A nanobody against cobalt-precorrin-6A reductase

The starting design is a 125-residue nanobody (VHH) modelled against cobalt-precorrin-6A reductase from Rhodobacterales. All structures and effects on binding here are computational predictions, not measurements.

Target sequence: MKLLLLAGTAEARALAERLAGNARFDPVASLAGATDRPAAYAVALRVGGFGGDAGFEKYCRDKRIEAIVDATHPFARVMPRRAQAVAARLGLRHLRLLRPGWVAGPGDDWRWVEDARSVTAAVPPGARVFLATGRQSLDGFAELARGRHLIVRVIDPPQAPFPFAQGGWLIGRPPFSIDDEIRTLRDHRIGVLVVKDSGGPTAAKLEAARALGLPVVMIRRPPPPPGARVENVEAALEWLERLP

Starting design: EVQLVESGGGVVQPGGSLRLSCAASGFEFDFYRMSWVRQAPGKGPEWVSSIGGLALFPLYADSVKGRFTISRDNSKNTLYLQMNSLRPEDTALYYCARDKLTGDLRRGKFYFDHSSQGTLVTVSS

The two are predicted to dock like this:
């Protein structure tokens, strides 16, 4: 069975390792925005875009793809919709492998918002805000920055000055311990943490917010496309084994 | 060495008040959410209240909301529970606990890594 694995997550890599040596499947993993030195995969790997919607469809036809497993990041928007739509048009089997989001525990004050644009309404004016949403989403926070103090952590010293009237860059390199995150949030007098619901095992900043009793504005994932969806590698393997 | 030492228990009539204290040492007190837990005779532990290191948004079990007030003084490393309008069903061993810092936010339970011995509160006429 010709299988296209849309990759970019730890789940995709783990699934590829489980598929290696299984004679029933002929998998190709795909990394869209890969670096010059992509990590090795246990199956055949292609790197690069497909050339939009039409290019993706052409690839699936030309390579005679029979099933697509979409294991792209939970916040990916374009590829999940494209993959589902093309699979439906071509009659391909399609699965979204989507790791579970984080779940609030007792005493967590999580305020869910639908997207980055909705964050401002959930954050009091005058608040000191820690943005843990990544550098590329900063464009969506200009309104939030009006009347609020934004702290944005980056790995390397930025070449541009901080773009907002109040706040600044905070230089730091992962990994961060829970203790490091507590000190950061306390010492900067953070009143609100803003994060994306990316899920997974690394949540030191959310543990720190819990320990300090801070509210968290949690940005909801894009809605997944319609169709079959599983939350882990074992369930993805079970789904693949049921295919004719 | 982490130590938690509580005090302030005793016997009180229904409608009375007591204030519990919990002295903490051996750790950075303001790093941790602190909790009060109670255990009535023949029953399992029941969470009562919690307060985070910044002492901002305290939380209460529904059974005590409006009657009990949790607070902390980080300069004295001390946690408090003011218990007002006490009822016979509040009779229990009360102890303070430090929340364990965990790396797994997919679980919806309290985890305590240290607790005090407990102080008995008896509410009877």
């Amino acid at each position: 069975m010709k299988l296209l694995l849309l990759a970019g997550t730890a789940e995709a890599r783990a699934l590829a390792e489980r598929l290696a040596g299984n004679a029933r499947f002929d998998p190709v993993a795909s990394l869209a925005g890969a670096t010059d030195r992509p990590a090795a995969y246990a199956v055949a790997l292609r790197v690069g875009g497909f050339g939009g919607d039409a290019g993706f469809e052409k690839y699936c036809r030309d390579k005679r793809i029979e099933a697509i497993v979409d294991a792209t990041h939970p916040f990916a928007r374009v590829m999940p919709r494209r993959a589902q739509a093309v699979a439906a048009r071509l009659g391909l089997r399609h699965l979204r492998l989507l790791r579970p989001g984080w779940v609030a525990g007792p005493g967590d004050d999580w305020r869910w918002v639908e997207d980055a644009r909705s964050v401002t309404a959930a954050v009091p004016p005058g608040a000191r805000v820690f943005l843990a949403t990544g550098r590329q989403s900063l464009d969506g926070f200009a309104e939030l920055a009006r009347g609020r103090h934004l702290i944005v952590r980056v790995i390397d010293p930025p070449q541009a000055p901080f773009p907002f009237a109040q706040g600044g860059w905070l230089i730091g390199r992962p990994p961060f311990s829970i203790d490091d995150e507590i000190r950061t949030l306390r010492d900067h007098r953070i009143g609100v943490l803003v994060v994306k619901d990316s899920g997974g095992p690394t949540a030191a900043k959310l543990e720190a917010a819990r320990a300090l009793g801070l509210p968290v504005v949690m940005i909801r994932r894009p809605p997944p496309p319609p169709g079959a969806r599983v939350e882990n590698v074992e369930a993805a393997l079970e789904w693949l084994e049921r295919l004719p | 060495e982490v130590q938690l030492v509580e005090s302030g228990g005793g016997v009180v009539q229904p409608g009375g008040s007591l204030r519990l204290s919990c002295a903490a040492s051996g750790f950075e007190f303001d790093f941790y959410r602190m909790s009060w837990v109670r255990q009535a005779p023949g029953k399992g532990p029941e969470w009562v209240s919690s307060i985070g290191g910044l002492a901002l948004f305290p939380l209460y079990a529904d059974s005590v909301k409006g009657r009990f007030t949790i607070s902390r003084d980080n300069s004295k490393n001390t946690l408090y529970l003011q218990m007002n309008s006490l009822r016979p069903e509040d009779t229990a061993l009360y102890y303070c606990a430090r929340d364990k810092l965990t790396g797994d936010l997919r679980r919806g339970k309290f985890y305590f890594d240290h607790s005090s011995q407990g102080t008995l509160v008896t509410v009877s006429s």

Numbering runs sequentially along each chain, without an antibody scheme. The binder's Glu28, Asp30 and Phe31 face the target helix bearing Ile182 and Arg186. Its Arg33, Gly53 and Leu54 pair with the backbone of target Ala211 and Leu212, while its Leu105 lies against target Ala203, Leu206 and Glu207. Each round swaps binder residues in the baseline, the best design so far.

Round 1. Asp30Gln, Arg33Gln and Leu54Phe alter a salt bridge to target Arg186 and contacts with target Pro106, Arg210, Ala211, Leu212 and Leu214. Once they are introduced, the nanobody is predicted to become a much weaker binder, and the baseline stays. No reliable pose emerges, so the loss cannot be traced to one swap.

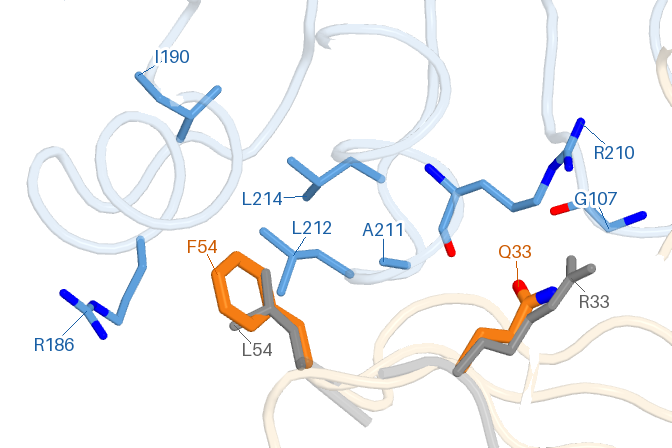
Leu54Phe and Arg33Gln near target Arg210, Ala211 and Leu212, with old side chains gray, new ones orange and target residues blue. Each close-up shows one of several predicted models, with close polar atoms joined by dashes; the description keeps to bonds found in a majority of the models.

Round 2. The swaps are Phe31Asn, Leu105Gly and Lys109Arg. Phe31 covers target Asp179, Ile182, Arg183 and Arg186, Leu105 sits by target Leu206, and Lys109 grazes target Pro106. The likely effect is that binding gets weaker, and the swaps are dropped. The pose is uncertain, though glycine plausibly forfeits the packing that leucine supplies.

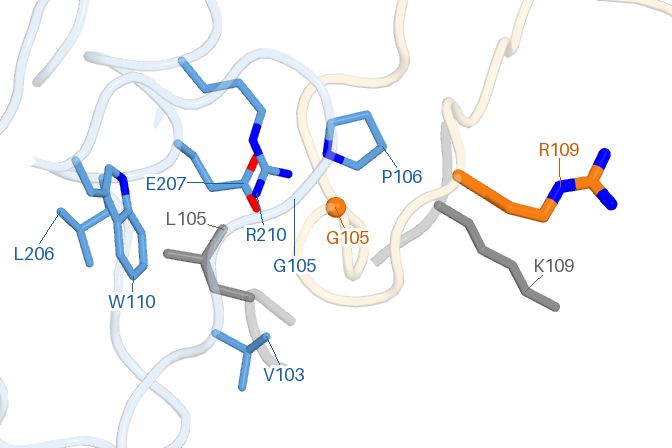
Leu105Gly and Lys109Arg, laid onto the baseline pose, with target Pro106, Leu206 and Glu207.

Round 3. Asp30Asn, Gly53Lys and Leu101Ala change residues that meet target Arg186, Ala211 and Ile178, respectively. Against the baseline, they sharply lower predicted affinity and are set aside. The variant cannot be placed with confidence. Lost charge, crowding at the backbone pairing and reduced nonpolar contact are all possible causes.

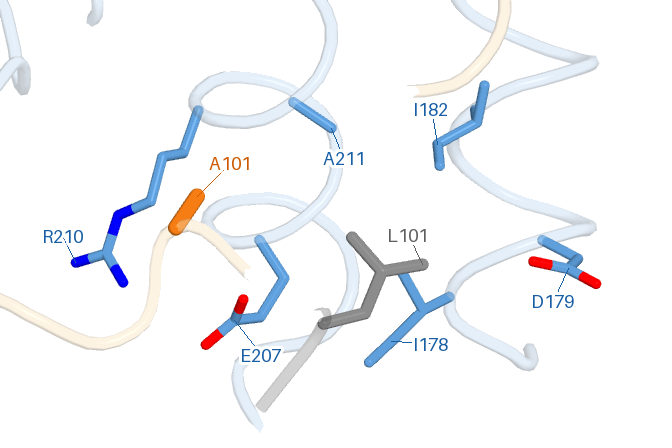
Leu101Ala, laid onto the baseline pose, with target Ile178 and Ile182.

Round 4. Phe31Leu, Thr102Arg and Leu105Ile replace two side chains resting on the target helices and a threonine that brushes target Ile178, Glu207 and Arg210. The variant's computed binding is judged far worse, so the baseline holds. There is no dependable pose to explain this, although an arginine near target Arg210 could be repelled.

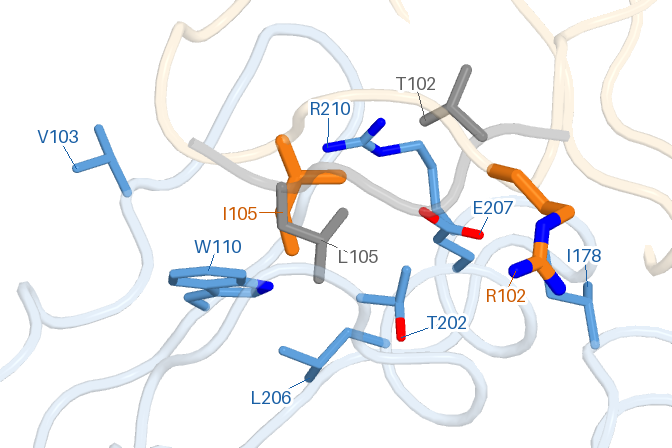
Leu105Ile and Thr102Arg with target Ile178, Leu206, Glu207 and Arg210.

Round 5. Glu28Thr, Phe31Asn and Leu101Pro act along one target helix, where Glu28 forms salt bridges with Arg183 and Arg186, Phe31 covers Ile182, and Leu101 meets Ile178. The prediction makes this set a heavy loser for binding, and it is discarded. The pose is unresolved. Proline may distort its loop, but its effect is not isolated.

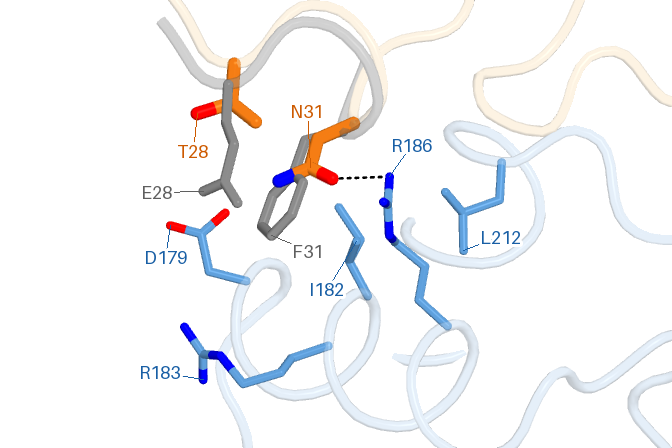
Phe31Asn and Glu28Thr with target Ile182, Arg183 and Arg186.

Round 6. The swaps are Arg33Tyr, Arg106Gln and Phe110Tyr. Binder Arg33 and Phe110 both contact target Pro106, and binder Arg106 skims target Pro100, Gly101 and Val103. With these in place, the nanobody is expected to bind far more weakly, and none is kept. No trustworthy pose results; a rigid ring may fit poorly where the flexible Arg33 lies.

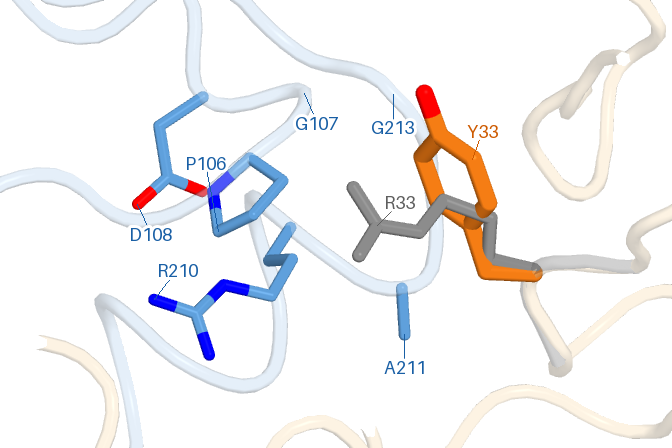
Arg33Tyr, laid onto the baseline pose, with target Pro106, Arg210 and Ala211.

Round 7. Asp30Tyr alone replaces a carboxylate paired with target Arg186. The likely effect is that binding gets much weaker, so aspartate stays. Although the new contacts are uncertain, this single swap suggests that the arginine needs a small acidic partner, a role that a bulky neutral ring cannot fill.

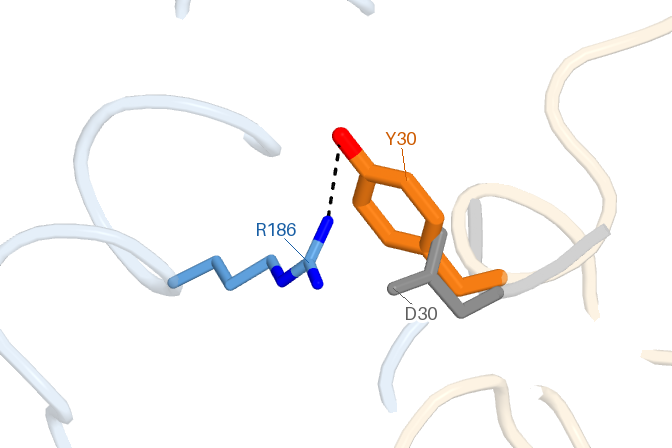
Asp30Tyr with target Arg186.

Round 8. Phe31Tyr, Gly53Ile and Leu105Lys alter residues that lie on target Ile182, bond to the backbone of target Ala211 and rest on target Leu206, respectively. Together they greatly lower modelled affinity, leaving the baseline unchanged. No clear pose is found. Bulk at position 53 or charge against a nonpolar patch could each be costly.

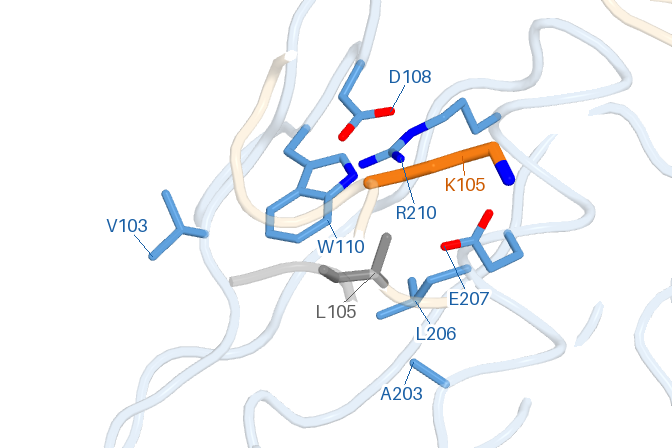
Leu105Lys, laid onto the baseline pose, with target Ala203, Leu206 and Glu207.

Round 9. Phe31Asn by itself removes the ring spanning target Asp179, Ile182, Arg183 and Arg186. Its predicted binding is judged better, and it becomes the baseline. Asn31 retains only Ile182, while binder Asp30 gains packing and a backbone hydrogen bond with target Arg186. The Glu28 salt bridges disappear, as does Leu105's backbone bond to target Val103. A smaller neighbour may let Asp30 settle against the arginine, which suggests that the companion swaps drive the losses in rounds 2 and 5.

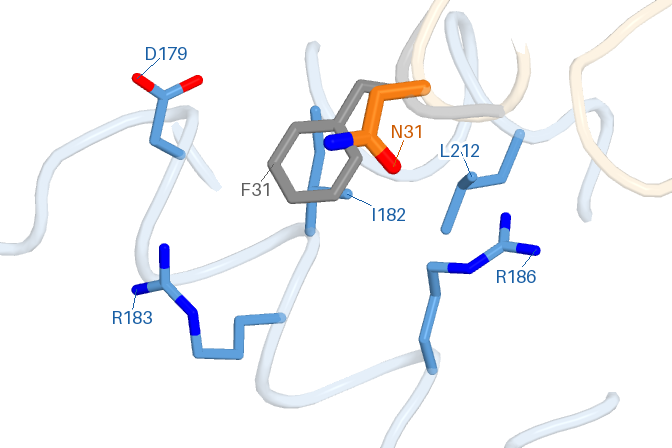
Phe31Asn with target Asp179, Ile182, Arg183 and Arg186.

Round 10. The swaps are Arg33Lys, Gly103Ala and Leu105Trp. Arg33 bonds to the backbone of target Pro106, Gly103 lightly meets the surface around target Ala203, and Leu105 contacts target Trp102, Ala203, Leu206 and Glu207. The set is a predicted winner for binding and is carried forward. Lys33 bonds to target Gly107 instead, and Ala103 grazes Glu207. Trp105 also reaches target Asp108 and Trp110 and hydrogen-bonds to Val103 and Glu207, while binder Asp99 gains a salt bridge to target Arg210. The broad indole may help, but the credit belongs to the set.

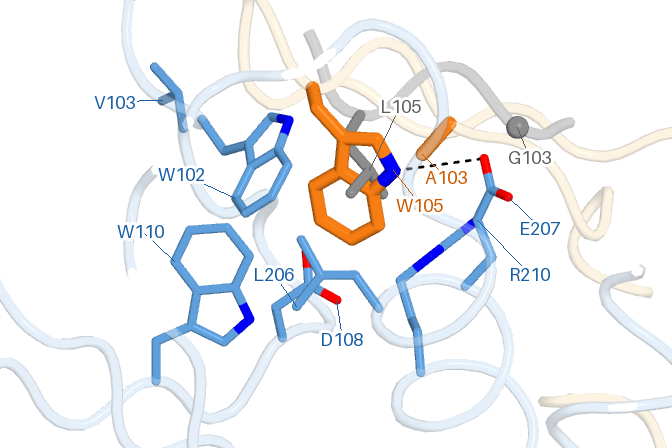
Leu105Trp and Gly103Ala with target Trp102, Asp108, Trp110 and Glu207.

Round 11. Trp105His replaces the indole lying across target Trp102, Trp110 and Leu206. Once it is introduced, the nanobody becomes a far weaker binder in the prediction, and tryptophan is retained. The pose is unreliable, but histidine is probably too polar for a patch that accepts both leucine and tryptophan.

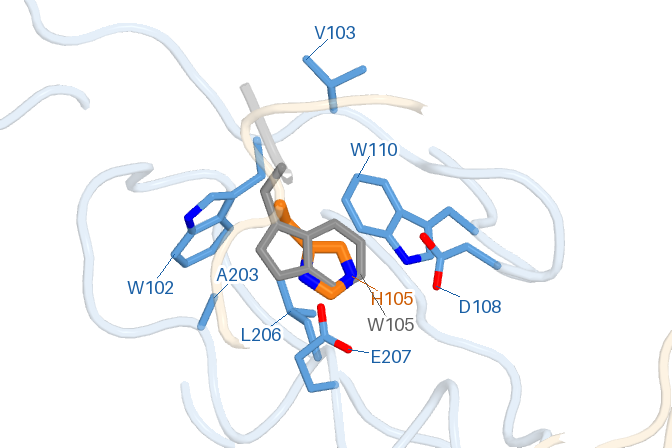
Trp105His with target Trp102, Trp110, Ala203 and Leu206.

Round 12. Lys33Arg and Ala103Gly restore starting residues at positions touching target Gly107 and Glu207, while Phe57Asn removes a ring from target Pro215. The likely effect is that binding gets stronger, and all three are kept. The pose shifts: Arg33 regains Pro106, Gly103 bonds through its backbone to Glu207, and Asn57 bonds to the Gly107 backbone and meets target Gly213. Binder Leu56 and Leu101 add packing, though the Asp99 salt bridge and backbone bonds from Asp30 and Trp105 are lost. The new fit presumably outweighs these losses, with no single swap shown to be responsible.

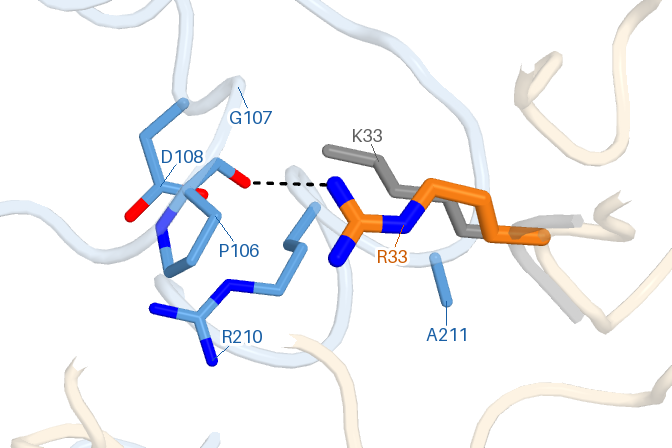
Lys33Arg with target Pro106, Gly107, Arg210 and Ala211.

Round 13. The swaps are Glu28Thr, Trp105Leu and Lys109Leu. Glu28 now lacks a steady partner, Trp105 rests on target Trp102, Val103, Ala203 and Glu207, and Lys109 only brushes target Pro106. The set raises predicted affinity and becomes the baseline. Thr28 grazes target Arg186, and Leu105 trades Val103 for target Leu206. Leu109 settles on Pro106 as binder Arg33 and Phe110 release it. Leucine may suit the nonpolar proline ring better than lysine does, though that swap is not tested alone.

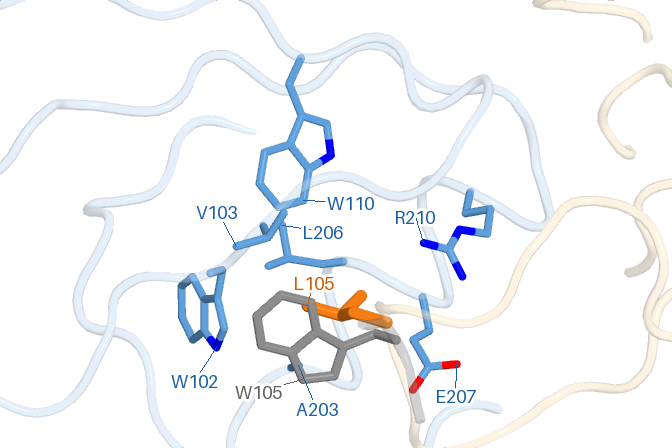
Trp105Leu with target Trp102, Ala203, Leu206 and Glu207.

Round 14. Asn31Leu replaces an amide that touches target Ile182 and by now hydrogen-bonds to target Arg186. The variant's computed binding is judged far worse, so asparagine stays. Leu31 touches both residues but makes no hydrogen bond, and binder Asp30 loses its packing against Arg186. Because the side chains are similar in size, polarity appears to matter here.

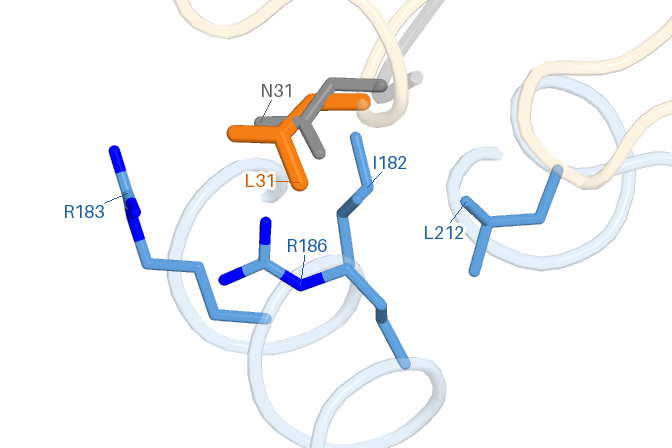
Asn31Leu with target Ile182, Arg183 and Arg186.

Round 15. Tyr32Phe takes the hydroxyl off a residue that scarcely reaches target Ala211. The swap is predicted to be about neutral for binding, and the baseline keeps tyrosine. Phe32 makes the same marginal contact, so the hydroxyl probably contributes little.

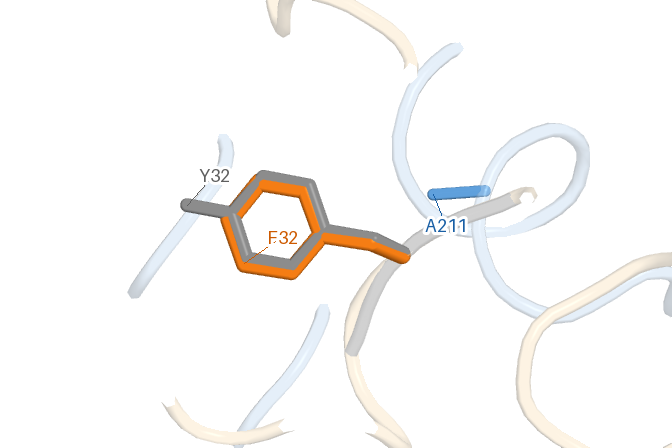
Tyr32Phe with target Ala211.

Round 16. Arg33Tyr, Leu54Val and Leu105Thr change residues lying against target Arg210, Leu212 and Leu206, respectively, among others. Once they are introduced, the nanobody is predicted to bind much more weakly, and the baseline stands. No firm pose is available, but the shorter, beta-branched valine and threonine may miss surfaces that leucine reaches, and tyrosine may add a misfit.

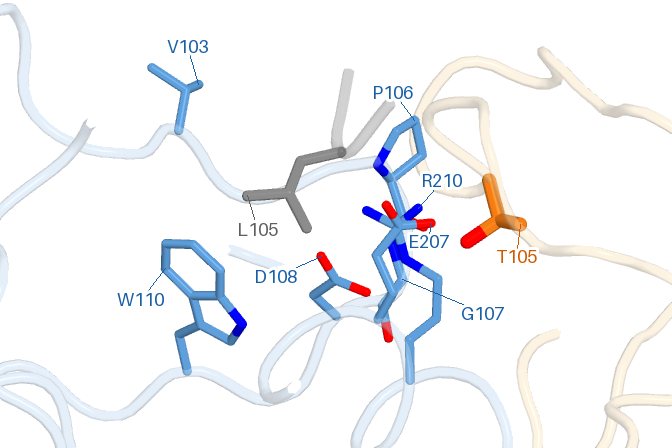
Leu105Thr, laid onto the baseline pose, with target Val103, Trp110, Glu207 and Arg210.

The best design overall comes from round 13, and its predicted binding is far better than that of the start. It differs by Glu28Thr, Phe31Asn, Phe57Asn and Lys109Leu, and its interface is modelled with confidence.

Final design: EVQLVESGGGVVQPGGSLRLSCAASGFTFDNYRMSWVRQAPGKGPEWVSSIGGLALNPLYADSVKGRFTISRDNSKNTLYLQMNSLRPEDTALYYCARDKLTGDLRRGLFYFDHSSQGTLVTVSS

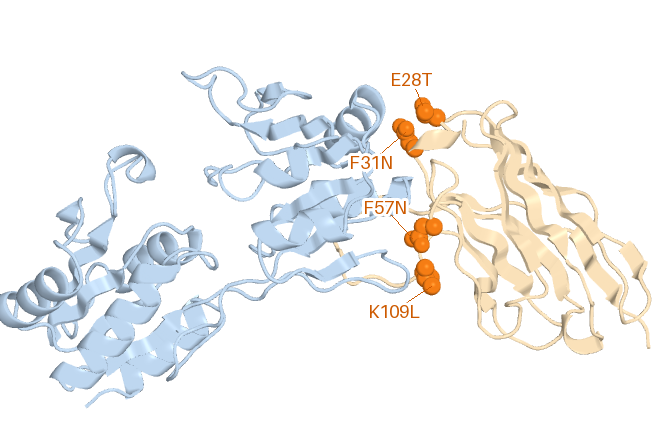
The whole final complex, with the target pale blue, the binder pale orange and side chains that differ from the start as orange spheres.

The predictions favor compact polar partners for target Arg186: aspartate at binder position 30 for the salt bridge, and asparagine at 31 for a hydrogen bond. At binder position 105 they favor a substantial hydrophobic side chain, leucine or tryptophan, against the target patch around Trp102, Ala203 and Leu206. Single swaps give the firmest warnings, against tyrosine at 30, leucine or phenylalanine at 31, and histidine at 105.

The remaining preferences rest on grouped swaps and modelled contacts. Binder Arg33 (or lysine), Gly53 and Leu54 hold the backbone of target Ala211 and Leu212, and every set that removes the charge at 33, enlarges 53 or reshapes 54 fares poorly. Binder residues 102 to 104 offer hydrogen bonds to target Glu207, and Asn57 offers one to target Gly107. Around these polar anchors, the predictions favor leucine at binder position 101 for target Ile178 and Ile182, and at 109 for target Pro106.